Shaping a minibinder against RecX

The starting design is a 65-residue minibinder that lays two helices against the regulatory protein RecX from Piscirickettsiaceae, with the second helix making most of the contact. Every structure and outcome here is a computed prediction, untested by experiment.

The target sequence, possibly one domain of the protein: MSRLRAGCFALLARREHSQRELRQKLKAKGFDEDDIDLLLEELSEKNWQSDERFAESYSRSRLLKGFGPVRIQYELKERGVNAVVDEVFEHAPDWQHVLSDLHTKKYGPEEPGDMKERAKRARFFQQKGFTHDMINQLFNQLT

The starting binder: MSEEEQREIIQSLERTIQRLAKKIQKAIAKAEAGENPEKNRSLAEILRAEKRGAEAILEAVKAEQ

This is the structural model for those sequences.
């Protein structure tokens, strides 16, 4: 087995990778781009590597860590997956419900006590990747 | 690929497969306990697909001797 194949299998042995991730990591190790492309085509054809499996695995992991759809979709795009985030799941999440659960876990069931606290919570959820409209809907539902 | 490199890859894959098996068991147990049962069954199916992928790679690495 070539050093290129061994390096690629070592990466995939740890977790799913997108083709873009593998290309970047293997190029950084000094392997030839044309050799990498031929290998990735073979592995994808044999279903040993799959951008689809990577996308769902990555997105599920990020969702469980409390990240929202906007951030997950951006992160997938950075990694070479241009799918709509809802489409990478077998069952698309109810993002409004995910946001509501996250709020309850972090702040409890009660609405912000004043506008300063409301803005602080909104910035936190926006950073997590939830939209302005979703956050406003969340706060309206608490009142 | 050296014999040492092959052994390290096999061991890494075996650890990954074992970790996935434990996560699948946890997801199934949560679903059976009534904790978000549809979500946890879906998670278990995703993890099973990942485990099958890792098992296919493990089989391929063993065959490359």
């Amino acid at each position: 087995m070539s050093r290129l194949r061994a390096g690629c299998f070592a990466l995939l042995a740890r977790r799913e990778h997108s083709q873009r991730e593998l290309r970047q990591k293997l190029k950084a190790k000094g392997f030839d781009e044309d050799d990498i492309d031929l290998l990735l085509e073979e592995l994808s054809e044999k279903n040993w590597q799959s951008d689809e499996r990577f996308a769902e695995s990555y997105s599920r992991s990020r969702l469980l860590k409390g990240f929202g759809p906007v951030r997950i979709q951006y992160e997938l795009k950075e990694r070479g997956v241009n799918a709509v985030v809802d489409e990478v799941f077998e069952h698309a999440p109810d993002w409004q419900h995910v946001l509501s659960d996250l709020h309850t876990k972090k702040y409890g069931p009660e609405e912000p006590g004043d506008m300063k606290e409301r803005a602080k919570r909104a910035r936190f959820f926006q950073q997590k990747g939830f939209t302005h409209d979703m956050i406003n809907q969340l706060f309206n539902q608490l009142t | 690929m050296s014999e040492e490199e092959q052994r390290e890859i096999i061991q890494s894959l075996e650890r990954t497969i074992q970790r996935l098996a434990k996560k699948i068991q946890k997801a199934i147990a949560k679903a059976e306990a009534g904790e978000n049962p549809e979500k946890n069954r879906s998670l278990a199916e995703i993890l099973r697909a990942e485990k099958r992928g890792a098992e296919a790679i493990l089989e391929a690495v063993k065959a490359e001797q």

On the binder's first helix, I9, L13 and T16 meet target A6, A10 and A13. On the second, L43, I46 and E50 face target E56, S57 and R60, while I57, A60 and V61 cover target F9, L12 and W48. Each variant builds on the best design so far.

The first variant, L43F on the second helix, is about as good a predicted binder as the start. Leucine rests against target R60, and the ring extends that contact to target L64, but the extra reach brings no clear gain and is not kept.

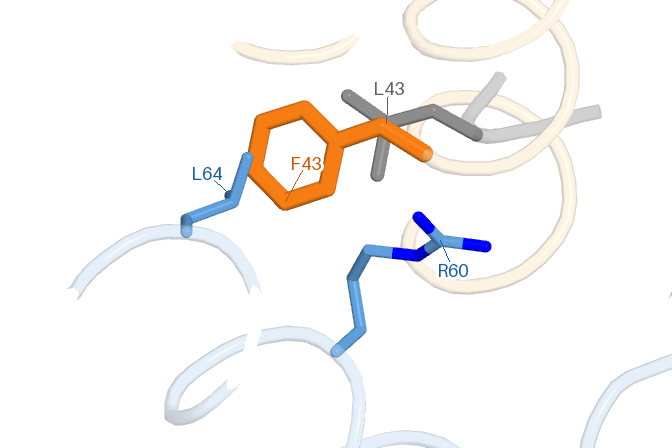
L43F beside target R60 and L64, with the old side chain gray, the new one orange and target residues blue. Here and below, any dashes link polar atoms that lie close in one sampled model; the discussion ignores those that don't recur across predictions.

Swapping L13M and E50K together gives a poorer predicted binder. L13 had touched target A13, while E50 lay against target E16 and hydrogen-bonded to S57. Reversing the charge may upset that polar site, but the variant cannot be placed reliably, so the cause stays open.

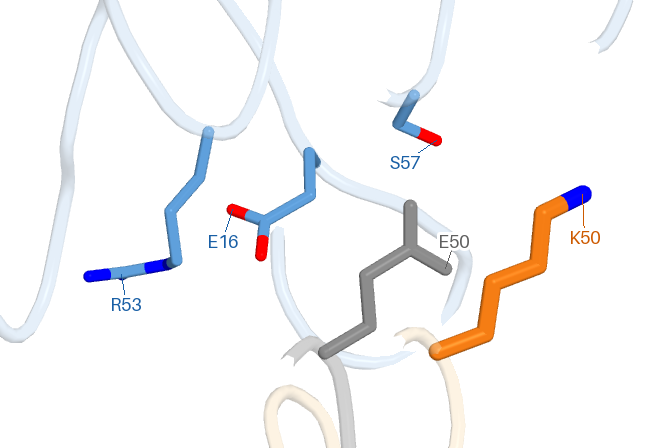
E50K with target E16, R53 and S57.

R19W and A56L, one on each helix, also make a poorer predicted binder. The original residues only graze target R14 and W48, respectively. Both replacements add hydrophobic bulk, but there is no trustworthy pose to show whether it fits.

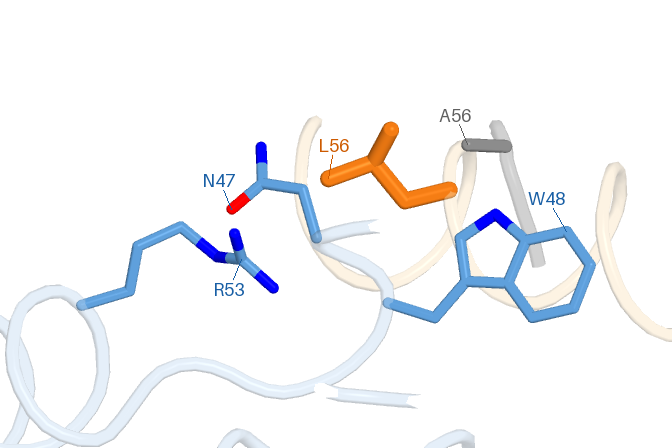
A56L with target N47, W48 and R53.

K39L with L43F, both on the second helix, yields a far better predicted binder, and both swaps carry forward. Lysine had no stable partner, whereas L39 lies against target L63 and L64. F43 adds target S61 and L64 to the R60 contact. Since L43F alone changed little, K39L appears decisive, perhaps by covering hydrophobic surface together with the ring.

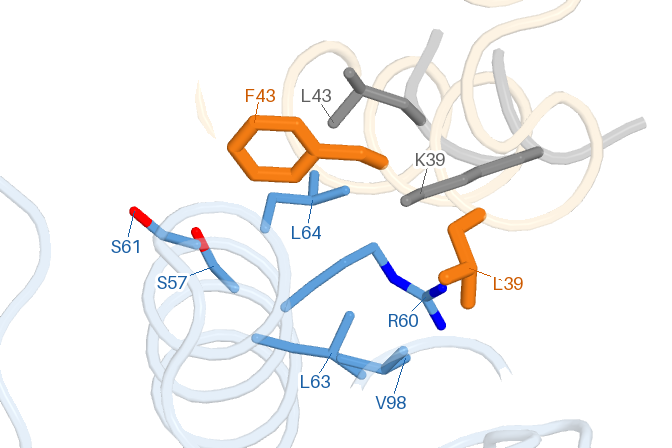
K39L and L43F near target R60, S61, L63 and L64.

With F43E, the result is a comparable predicted binder, and F43 stays. Glutamate gives up target S61 and L64 but forms a salt bridge with target R60. The charge pairing plausibly makes up for the lost packing.

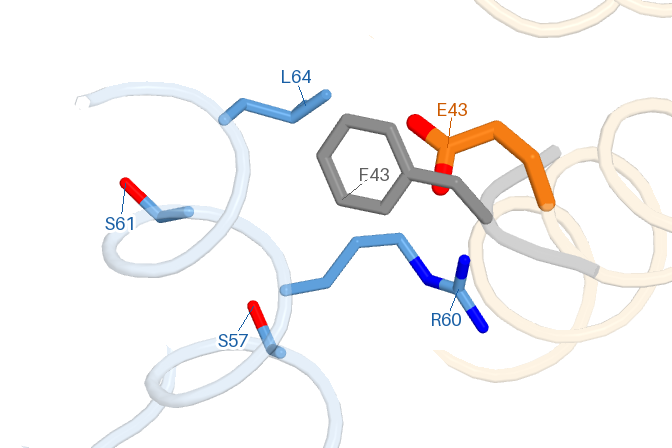
F43E among target S57, R60, S61 and L64.

S12Q on the first helix and E45R on the second produce a better predicted binder, now the best design so far. Serine scarcely reached target A13 and R14, and the longer glutamine settles against both. E45 had no lasting contact, while arginine pairs with the negative charge of target E56. Either swap, or both, could explain the gain.

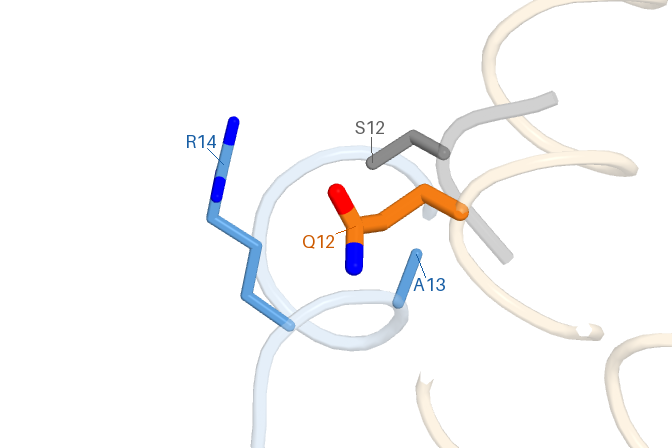
S12Q beside target A13 and R14.

The reversions Q12S and L39K make a far poorer predicted binder. Serine falls short of target A13 and R14 again, and lysine loses the contact that L39 now makes with target P93. This fits the earlier evidence for L39, although the two losses cannot be separated.

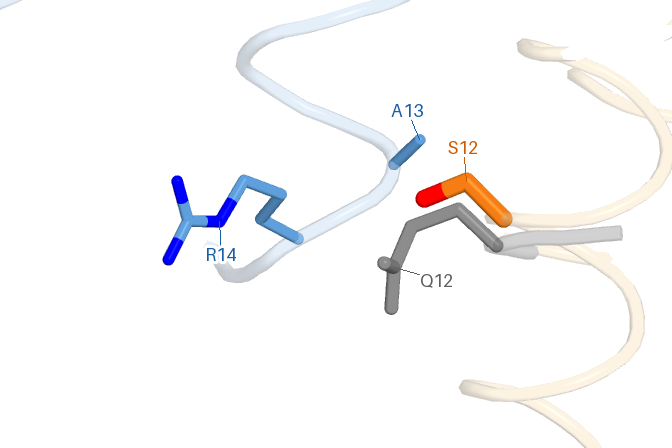
Q12S beside target A13 and R14.

Combining F43R and E50Y gives a much poorer predicted binder. F43 now lies among target R60, L63, L64 and F89, whereas arginine only brushes L64. Y50 trades the hydrogen bond to target S57 for bonds to the backbone of target L12 and E16. A positive charge may suit the patch beside target R60 badly, but either swap could be responsible.

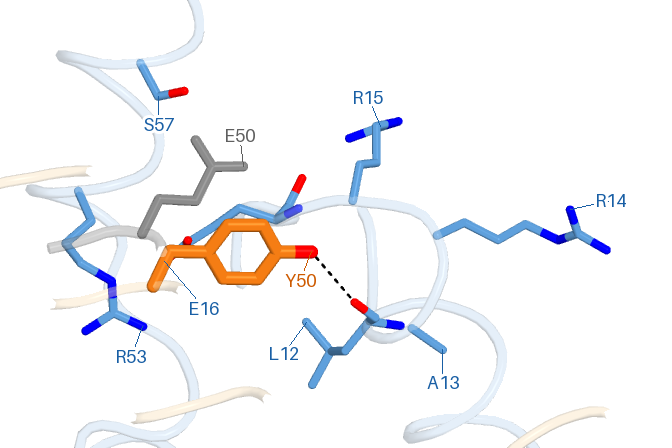
E50Y with target L12, R15, E16 and S57.

M1Y with E50Y is a poorer predicted binder too. At the binder's N-terminus, tyrosine still touches target M1 and A6, but the backbone hydrogen bond to target M1 disappears. Y50 again leaves target S57, lying against R15 and E16. Its new contacts apparently do not repay the losses.

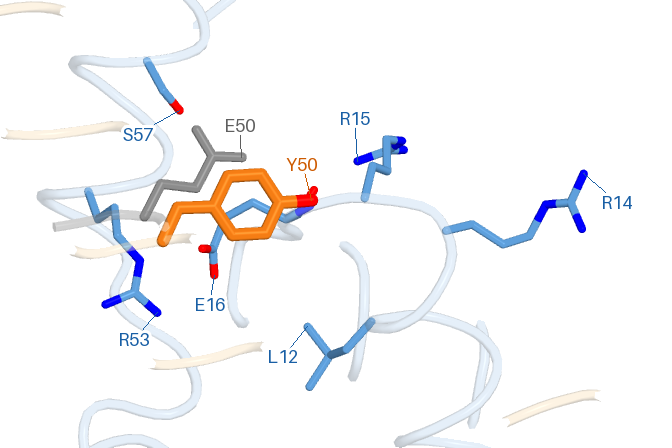
E50Y near target R15, E16, R53 and S57.

Next come the second-helix neighbors R45W and I46F, which make a poorer predicted binder. Tryptophan loses the salt bridge to target E56 and finds no steady substitute. F46 keeps target E56 but exchanges S57 for R60. The missing charge pair is one plausible cost.

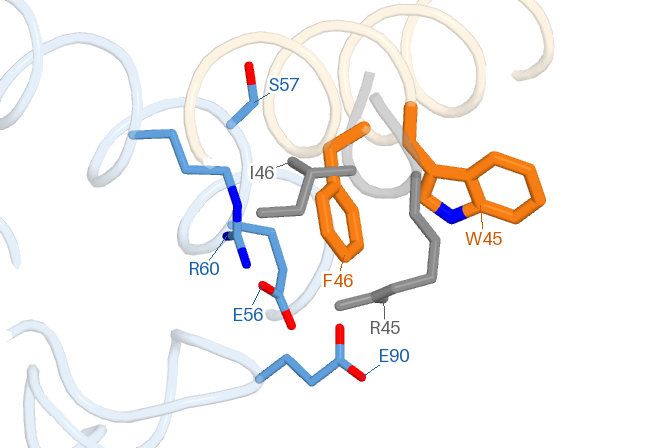
R45W and I46F with target E56, S57, R60 and E90.

L13I and R45Y leave a roughly equal predicted binder and are not adopted. Isoleucine meets target A13 as leucine did. Tyrosine loses the bridge to target E56 but rests against target E90, which suggests that another contact can stand in for that salt bridge.

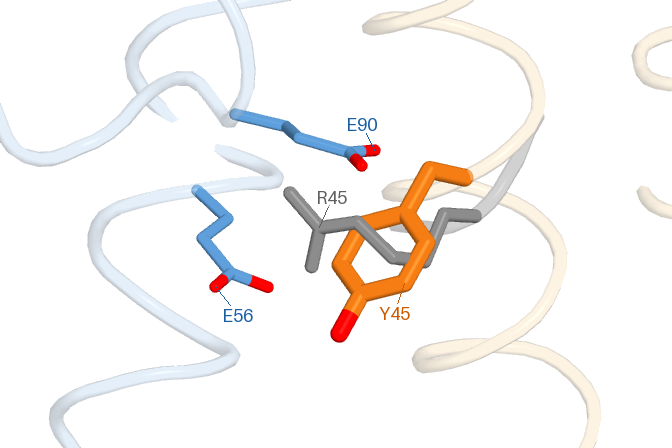
R45Y with target E56 and E90.

Pairing E50Y with A60G results in a far poorer predicted binder. Tyrosine once more shifts from target S57 to R15 and E16. Near the end of the second helix, glycine removes the methyl group that sat against target W48, and it may also loosen the helix.

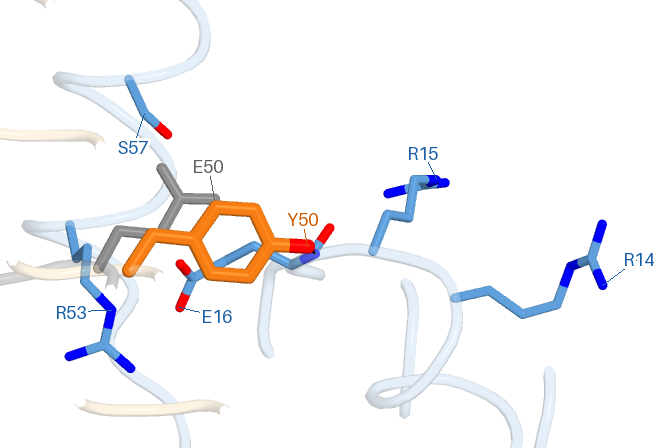
E50Y among target R14, R15, E16, R53 and S57.

The variant with F43W and A56V is neither a better nor a poorer predicted binder, so it is set aside. Tryptophan holds target R60 and L63 but loses L64 and F89, while valine makes fuller contact with target W48 than alanine did. The effects may cancel, or both may be small.

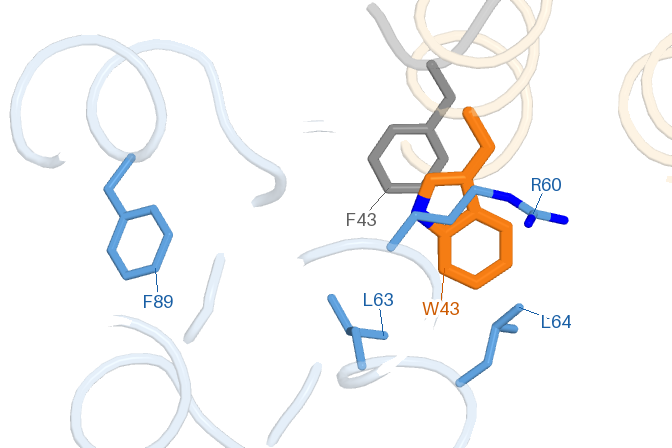
F43W with target R60, L63, L64 and F89.

F43M and I46T add up to a poorer predicted binder. Methionine retains target R60 and L64 without L63 or F89, and the smaller, more polar threonine keeps target E56 without S57. Binder R45 also loses its salt bridge. Thinner packing along this stretch may be the reason.

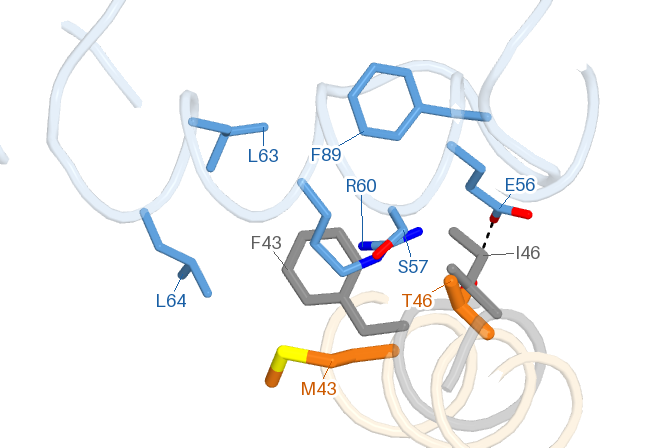
F43M and I46T facing target E56, S57, R60, L63, L64 and F89.

From T16D and E50L comes a far poorer predicted binder. T16, on the first helix, had hydrogen-bonded to the backbone of target A13, and E50 to target S57. Charged aspartate cannot donate a hydrogen bond as threonine can, and leucine's side chain forms none. The pose is too uncertain to confirm either explanation.

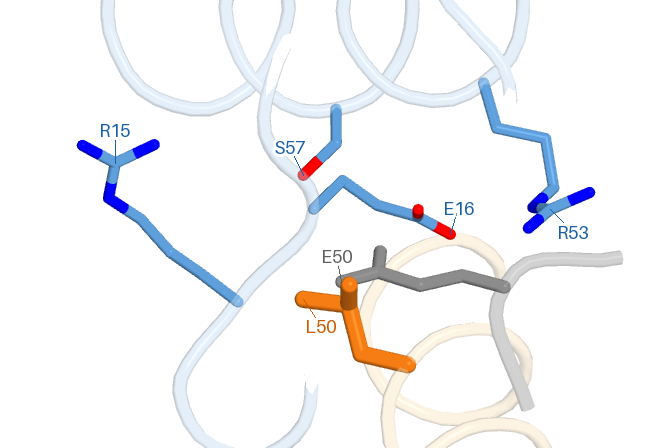
E50L with target R15, E16, R53 and S57.

N36D, in the loop between the binder's helices, makes a poorer predicted binder. Asparagine only skimmed target H97. Aspartate gains a salt bridge with target K105 but approaches the like charge of target D101, and binder R45 loses its bridge to target E56. Those costs may outweigh the new pairing.

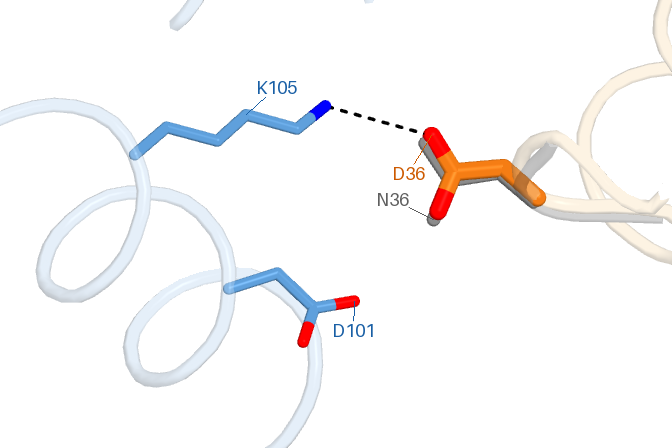
N36D near target D101 and K105, with the old binder laid onto the new pose.

Reverting F43L alone gives a poorer predicted binder. Leucine reaches target R60 and L64 but misses L63 and F89, and the salt bridge from binder R45 goes too. The ring made little difference in the starting design, so its value seems to depend on the surrounding swaps.

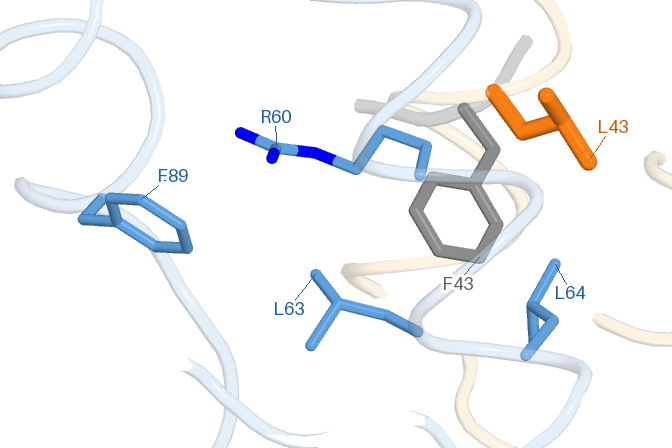
F43L with target R60, L63, L64 and F89.

I57V, late in the second helix, gives a better predicted binder and is kept. Valine, one carbon smaller, stays against target F9 and W48 and lets go of L12, while binder E64 gains contact with target F9. The helix may seat more comfortably, though the contacts alone do not explain the gain.

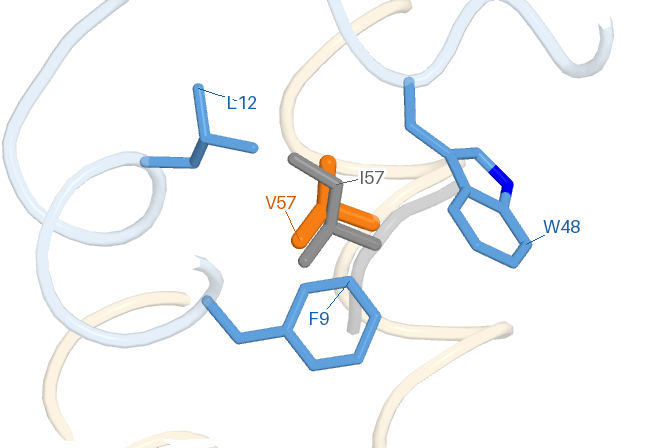
I57V with target F9, L12 and W48.

M1F together with V57Y is a far poorer predicted binder. Binder M1 had rested on target M1 and A6, and V57 on target F9 and W48. No dependable pose emerges, so crowding by the large tyrosine is only a guess, and the terminal swap may contribute.

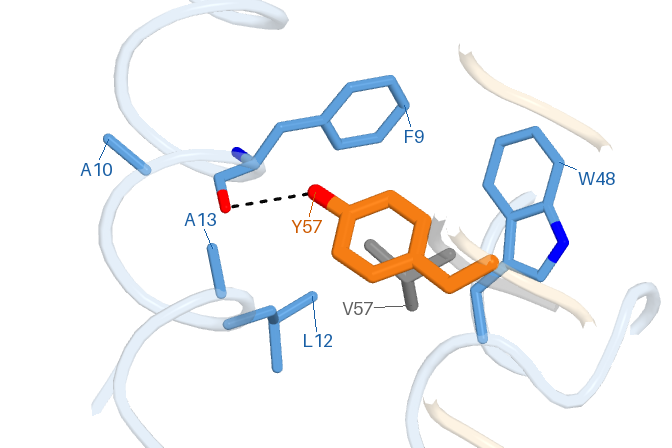
V57Y with target F9, A10, L12, A13 and W48.

The best design overall carries S12Q, K39L, L43F, E45R and I57V. It is a far better predicted binder than the start, with a confidently modelled interface.

Its sequence: MSEEEQREIIQQLERTIQRLAKKIQKAIAKAEAGENPELNRSFARILRAEKRGAEAVLEAVKAEQ

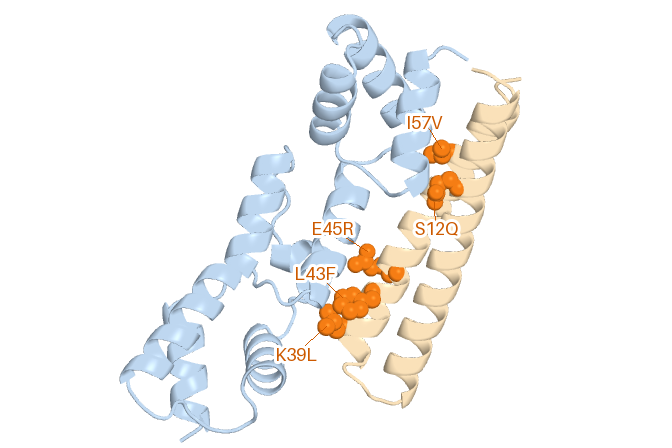
The whole final complex, with the target pale blue, the binder pale orange and side chains changed from the start as orange spheres.

So what does RecX want from a binder? The predictions favor hydrophobic cover over target L63, L64, F89 and P93, supplied by leucine at binder position 39 and phenylalanine at 43. Glutamate or tryptophan at 43 held level in the settings tried. Over target F9 and W48, they favor compact nonpolar side chains, with valine preferred to isoleucine at 57, alongside binder A60 and V61.

Between these patches, the favored design is more polar. Binder Q12 reaches target A13 and R14, and binder R45 pairs with target E56 and E90, though their benefit is only seen jointly. Binder T16 and E50 keep their hydrogen bonds to the target's A13 backbone and to S57. Every variant replacing E50 is a poorer predicted binder, although each carries a second swap.

The predictions argue against lysine at binder position 39, aspartate at 36, and a return to leucine at 43 once its neighbors are in place. More tentatively, they discourage arginine at 43, a large ring at 57 and glycine at 60.